The starting design was a 118-residue nanobody that had no well-defined position on its target, a PepSY domain-containing protein from Bacillaceae. All structures here were modeled, and the effects on binding are estimates that no experiment has tested.

Target: MSKKEEDKIVQRSTQLAKAYFKEKLGYEIIVNKHEFTSRTNGTEIFIYGYEKGDKENKVSATIDYSGDEYKVQMVGIDKKVK

Starting nanobody: QVQLQESGGGLVQPGGSLRLSCAASGSTSSILGMGWYRQVPGKERELVATIASDGRTRFADSARGRFTISRGNAKNTVYLQMNNLKPEDTAVYYCWSLRNSRGNGETWGQGTQVTVSS

Structure prediction before any mutation:
């Protein structure tokens, strides 16, 4: 997969993850890491980040980019006890 | 894998109050948030209020100040207290939940009718 294709997938997946967290849960997030997987069908990207203003509230999303419309497959929230 | 059952709808006069209840059953341990959407026939389903597992709430502008959302003791039941109801609040109200599960994590109840009419 070309670097140009990877950059497009990263950008689109990042925006989808941000929209998902904001629209479904009301979290504004900062994305700071991604990982493409080679262990599955090679059609998923992991997006990592944290809640804006609370770096200890870590979040993740798994995005399936195989189709015309990207899909959020799963999310993770690492909730800290206050 | 999660089932939602709404109750508490009905007919009420303008200015009145209703309390909606939604009970979740099944695999509830992965629920990230619960809440209420509503739909007027011919329109898209719209947010009314949600409560996340960390207690954070969200409200539509039309509901802010008139509606409150809360959880029951076991965190598997959510309540929508609706005060000062107006004719424009007439809709089918759907319980909504979001699970942290692979695929589509949203689950919808079957709906309960709220009618505000003199």
């Amino acid at each position: 997969m070309s670097k140009k294709e990877e950059d497009k997938i990263v950008q689109r997946s990042t925006q989808l993850a941000k929209a998902y967290f904001k629209e479904k849960l009301g979290y504004e997030i900062i994305v700071n890491k991604h990982e493409f997987t080679s262990r599955t069908n090679g059609t998923e990207i992991f997006i990592y980040g944290y809640e804006k203003g609370d770096k200890e509230n870590k979040v993740s999303a798994t995005i399936d980019y195989s189709g015309d419309e990207y899909k959020v497959q799963m999310v993770g929230i690492d909730k800290k006890v206050k | 894998q999660v089932q939602l059952q709404e109750s508490g709808g009905g007919l009420v006069q303008p200015g009145g109050s209703l309390r909606l209840s939604c009970a979740a059953s099944g695999s509830t341990s992965s629920i990230l948030g619960m809440g209420w959407y509503r739909q007027v026939p011919g329109k898209e389903r719209e947010l009314v209020a949600t409560i996340a597992s960390d207690g954070r709430t969200r409200f539509a502008d039309s509901a802010r100040g008139r509606f409150t959302i809360s959880r029951g003791n076991a965190k598997n039941t959510v309540y929508l207290q609706m005060n000062n109801l107006k004719p424009e609040d007439t809709a089918v109200y759907y319980c909504w939940s979001l699970r942290n599960s692979r695929g589509n994590g949203e689950t919808w109840g079957q709906g309960t009718q709220v009618t505000v009419s003199s």

Residues are numbered sequentially along each chain, without an antibody scheme. Every edit was made on the binder, and the parent means the best design at that point.

The first mutant carried R56→Y/S101→Q, and its predicted affinity decreased relative to the starting design. Neither molecule docked convincingly, so no contacts could explain the effect of these CDR2 and CDR3 edits.

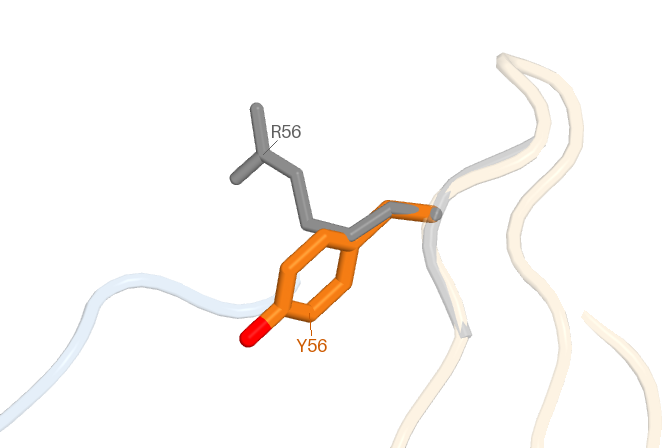
R56→Y is shown with the old side chain gray and the new one orange; target residues, blue elsewhere, are too distant to be drawn. Each close-up shows one of several predicted models, with close polar atoms joined by dashes; some don't hold up in repeat predictions, and the text doesn't count them.

The L98→F mutant was expected to bind more weakly than the parent. The larger, aromatic side chain in CDR3 left the placement uncertain, and the cause of the drop with it.

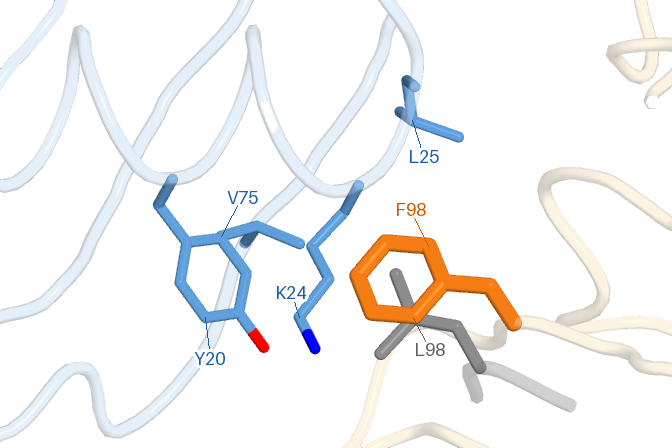
L98→F is shown with target Y20, K24, L25 and V75.

Per the model, binding after G103→L moved downward. Leucine added bulk and restricted the CDR3 backbone, but there was still no reliable interface to interpret.

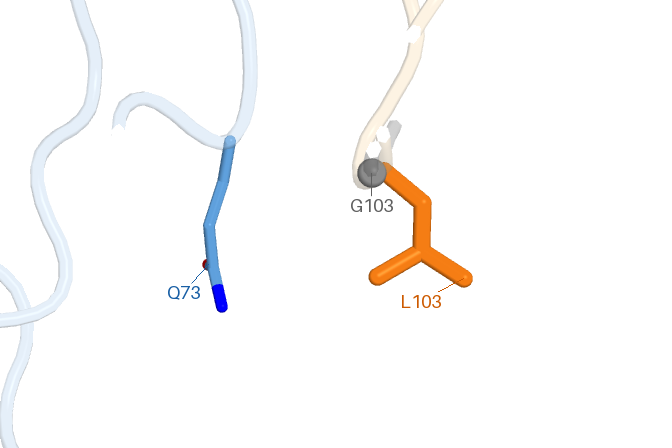
G103→L is shown beside target Q73.

Carrying R58→N/G103→P/N104→V, the binder was predicted to attach far more firmly, and this mutant became the parent. A defined interface appeared. In CDR3, P103 rested on target Q73, while V104 made a main-chain hydrogen bond with Q73 and packed against V72, M74 and V75 of the same target strand. N58 in CDR2 grazed target K22, E23 and G26. Proline stiffens a loop and valine favors an extended backbone, so the pair may have shaped CDR3 to meet that strand, although no edit was tested alone.

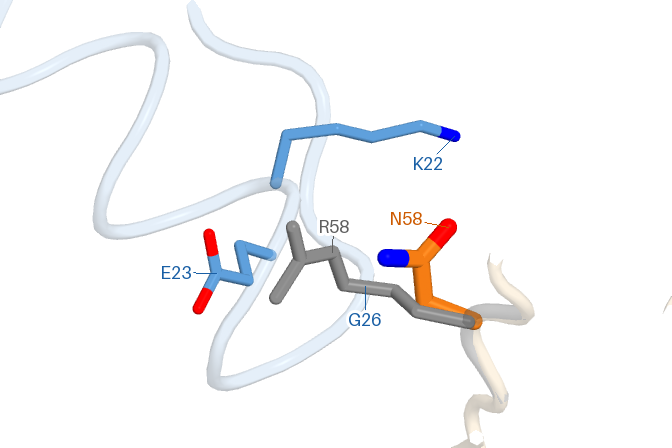
R58→N is shown with target K22, E23 and G26.

With R56→E/W96→Q, computed affinity fell far below the parent's, and the defined placement was lost. Binder R56 had lain against target Y27 and formed a salt bridge with target E51, albeit near the like charge of target K79. W96 in CDR3 had packed against target K24. Glutamate would tend to repel E51, and glutamine lacks tryptophan's broad face, so either edit could have been responsible.

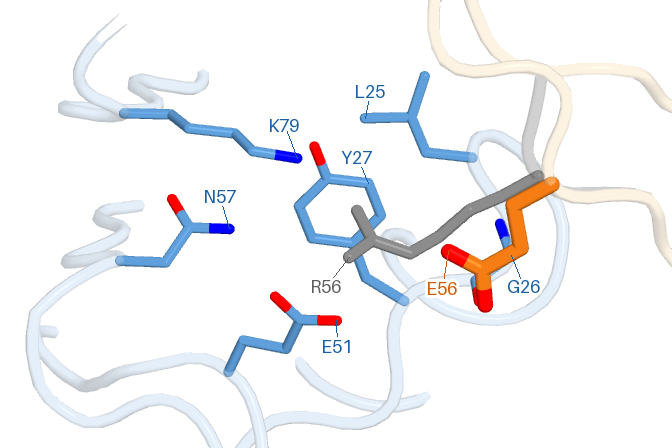
R56→E is shown with target Y27, E51, N57 and K79.

The G33→A mutant was expected to bind more strongly than the parent, and the edit was kept. This CDR1 position had only brushed target L25, and alanine came lightly against K24 as well. Binder R56 gained packing on target G26, while binder L98 lost it on target L25. The methyl group may have filled a small gap or steadied the backbone.

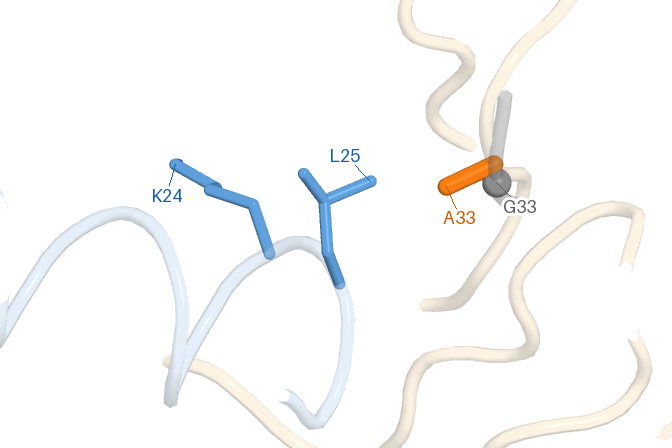
G33→A is shown beside target K24 and L25.

Modeled binding after S53→Y/E106→R moved sharply downward, leaving no dependable pose. S53 in CDR2 had only skimmed target V81, but E106 in CDR3 had formed a salt bridge with target K24. Setting arginine opposite that lysine was a plausible cause, though the bulky tyrosine could also have contributed.

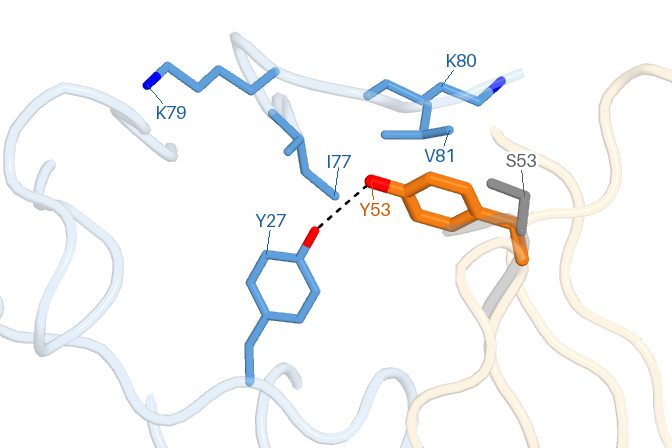
S53→Y is shown with target Y27, I77, K79, K80 and V81.

Carrying V104→A, the binder was predicted to hold far less firmly. The main-chain hydrogen bond with target Q73 survived, but packing on target Q73 and M74 gave way to contact with V72. Binder L98 picked up target L25 and V75 without making up the loss. Valine's branched side chain therefore seemed to matter, through its packing, its preference for extended structure, or both.

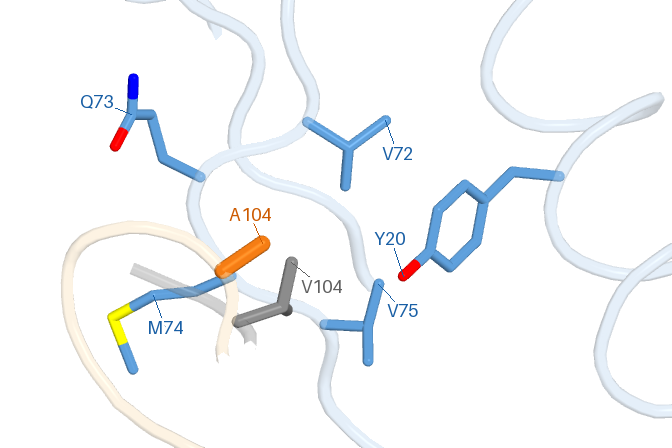
V104→A is shown with target Y20 and V72 through V75.

For S53→A/D54→E/N100→D, predicted affinity roughly matched the parent's, and the edits were not kept. A53 had no steady partner. Binder D54 had hydrogen-bonded to target Y27 and packed against V81, whereas E54 lay against target D78 and K80. Position 100 traded a glancing contact with target V75 for one with M74. The pose shifted, and framework Y37 now bonded to the backbone of target E23 and K24, so gains may have offset losses.

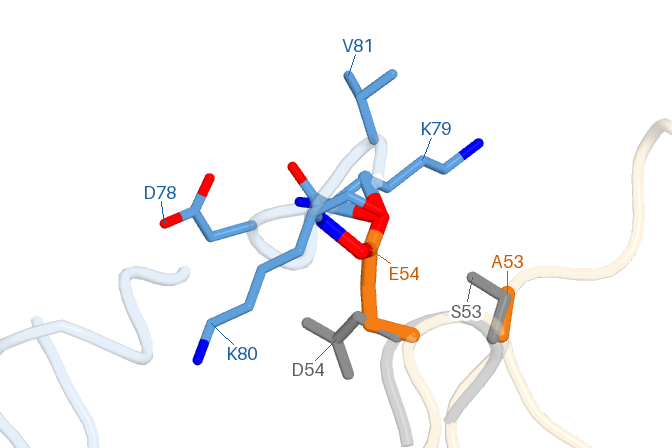
D54→E and S53→A are shown with target D78 through V81.

The R56→W mutant was expected to bind far more weakly than the parent. Tryptophan still lay against target Y27, but lost arginine's hydrogen bond to it and the salt bridge with target E51. Framework Y37 also lost its hydrogen bonds to target E23 and K24. This single edit suggested that aromatic packing could not replace a long, positively charged side chain here.

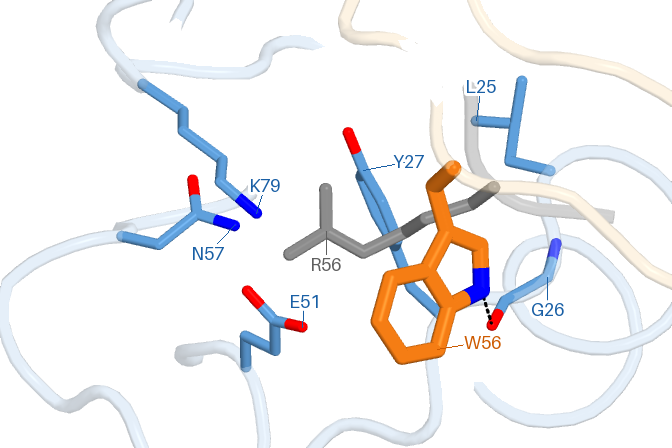
R56→W is shown with target G26, Y27, E51 and N57.

In the model, binding after P103→H moved downward. Proline had packed against target Q73, whereas histidine only grazed Q73 and M74. Despite new contacts elsewhere, including binder L32 on target I77, neighboring V104 lost its main-chain bond to the target. That fitted the idea that proline held CDR3 in register with the strand.

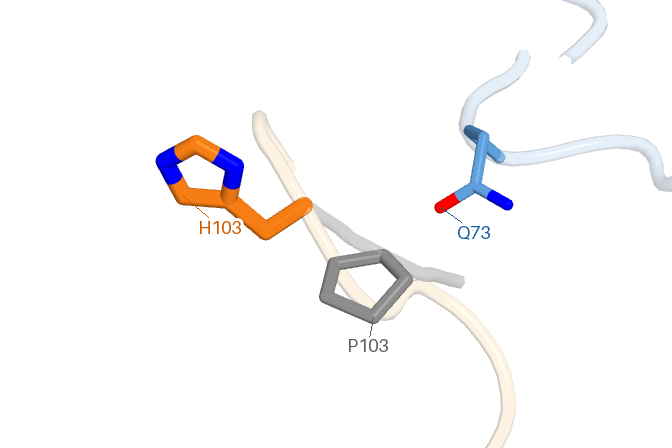
P103→H is shown beside target Q73.

Carrying T50→Y/D54→N/W96→Y, the binder was predicted to attach much less firmly. T50 in CDR2 had bonded to the backbone of target E23 and packed against K24; tyrosine instead bonded to the backbone of target L25 and spread across L25, G26 and Y27. N54 exchanged target Y27 and V81 for K79, and Y96 replaced packing on target K24 with a bond to its backbone. Framework Y37 and L47 lost contacts with the target helix, perhaps because the larger residue at 50 displaced them.

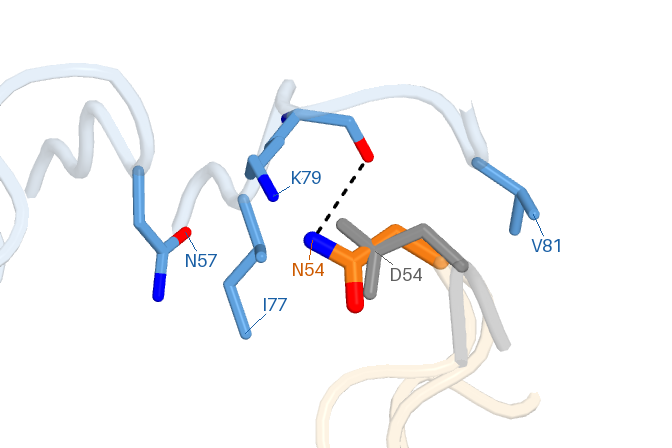
D54→N is shown with target N57, I77, K79 and V81.

With D54→G/R99→W, computed affinity increased relative to the parent, and both edits were carried forward. Glycine gave up target Y27 and V81 and only brushed K79 and K80, while position 99 in CDR3 had no steady target contact before or after. The pose shifted, with framework Y37 bonding to the backbone of target E23 and K24, and framework L47 moving from target E23 to L25. The benefit was possibly indirect, since the edited residues' own contacts did not explain it.

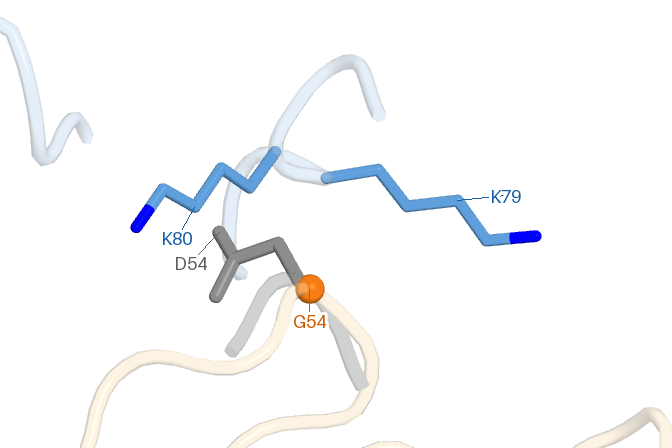
D54→G is shown beside target K79 and K80.

The L32→I/A52→K mutant was expected to show much weaker binding than the parent. Both positions turned marginal contacts into packing, I32 in CDR1 against target V75 and I77, and K52 in CDR2 against target Y27 and I77. However, binder L47 came off target L25, and binder N58 lost its bonds to the backbone of target L25 and G26. The new packing may have levered the binder away from the end of the helix.

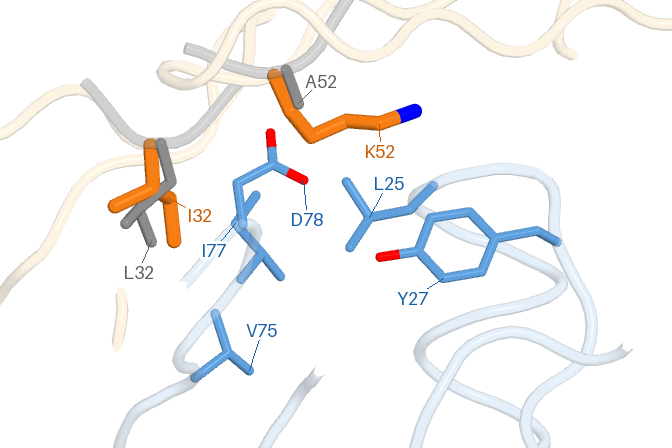
A52→K and L32→I are shown with target L25, Y27, V75 and I77.

Per the model, binding after R56→T/N100→D/E106→K dropped steeply, and the binder no longer settled in a clear position. The edits removed the salt bridges from binder R56 to the target's E51 and D54, and reversed the charge facing target K24. N100 had merely grazed target M74, and aspartate there had been tolerated in an earlier combination, so the lost charge pairs were the likelier cause.

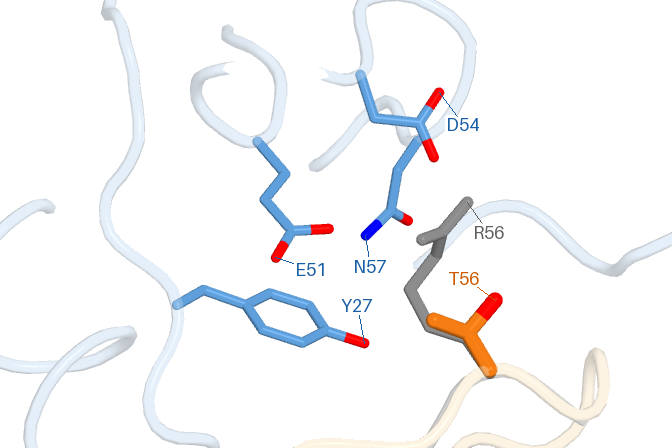
R56→T is shown with target Y27, E51, D54 and N57.

Carrying T50→E, the binder was predicted to attach far less firmly, again without a reliable placement. Threonine had packed against target L25 and hydrogen-bonded to its backbone. Glutamate is longer, costly to bury and unable to donate a side-chain hydrogen bond, which probably made it a poor fit.

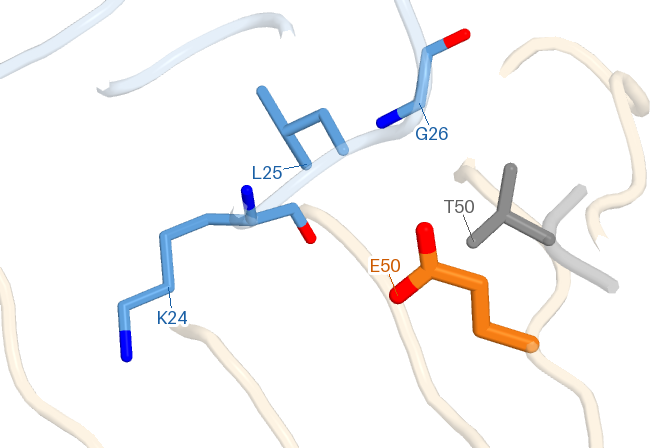
T50→E is shown with target K24, L25 and G26.

For R56→S/N58→Y/L98→W, predicted affinity decreased relative to the parent. L98 had packed only against target Y20; tryptophan hydrogen-bonded to it and also reached target F21, K24, L25, V75 and I77. But S56 lost both salt bridges, and Y58 lay across target L25, G26 and Y27 without asparagine's bonds to the backbone. The polar losses may have outweighed the added packing, leaving the value of W98 alone unknown.

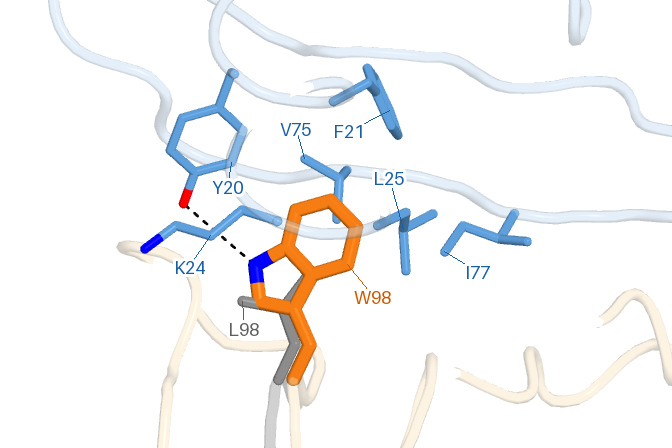
L98→W is shown with target Y20, F21, K24, L25, V75 and I77.

The N100→G/R102→Q/V104→I mutant was expected to bind far more weakly than the parent. Position 100 still just brushed target M74. Q102 kept arginine's packing on M74 but lost its salt bridge with target E44. I104 retained the main-chain bond with target Q73 and added packing on Q73, M74 and V75. The missing salt bridge was a natural suspect, though a looser loop or the larger isoleucine could not be excluded.

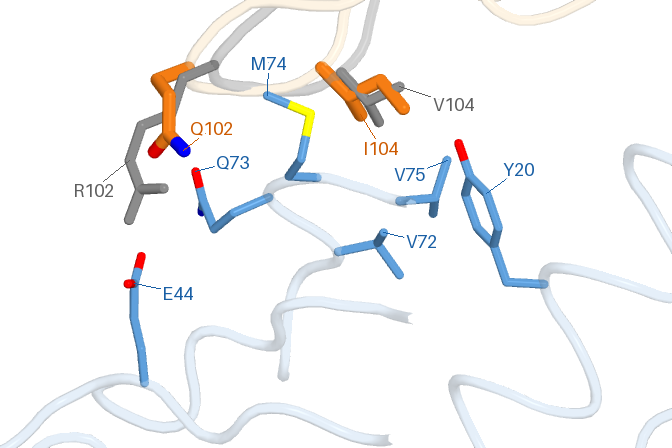
V104→I and R102→Q are shown with target E44, Q73, M74 and V75.

The best design overall carried G33→A/D54→G/R58→N/R99→W/G103→P/N104→V. It was predicted to bind far better than the start, with an interface modeled at moderate confidence.

Final nanobody: QVQLQESGGGLVQPGGSLRLSCAASGSTSSILAMGWYRQVPGKERELVATIASGGRTNFADSARGRFTISRGNAKNTVYLQMNNLKPEDTAVYYCWSLWNSRPVGETWGQGTQVTVSS

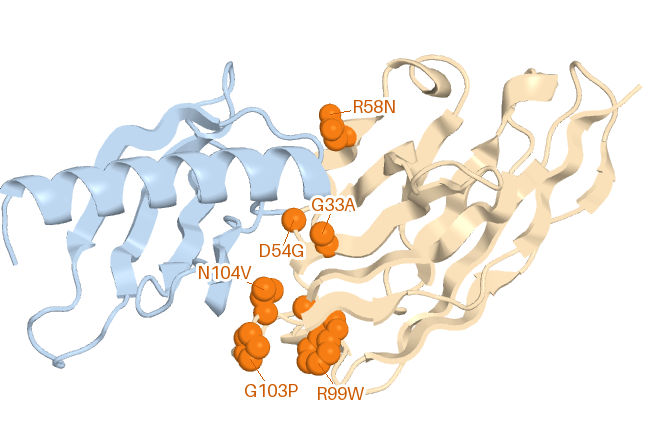
The final complex is shown with the target pale blue, the binder pale orange and the side chains that differ from the start as orange spheres.

Taken together, the predictions favored a binder that gripped two features of this target. At the helix end and adjoining loop, target Y20 to G26, they favored hydrogen bonds to the backbone from binder Y37 and the compact polar T50 and N58, with hydrophobic packing from L47, W96 and L98, and alanine over glycine at 33. Along the target strand around Q73, they favored a rigid proline at binder position 103 and a branched valine at 104. Complementary charges surrounded these contacts: binder R56 with target E51 and D54, binder R102 with target E44, and binder E106 with target K24. Binder positions 53, 54 and 100 tolerated some changes. The predictions argued against removing or reversing those charge pairs, placing a charged or bulky residue at 50, or adding packing at the expense of hydrogen bonds to the target's backbone.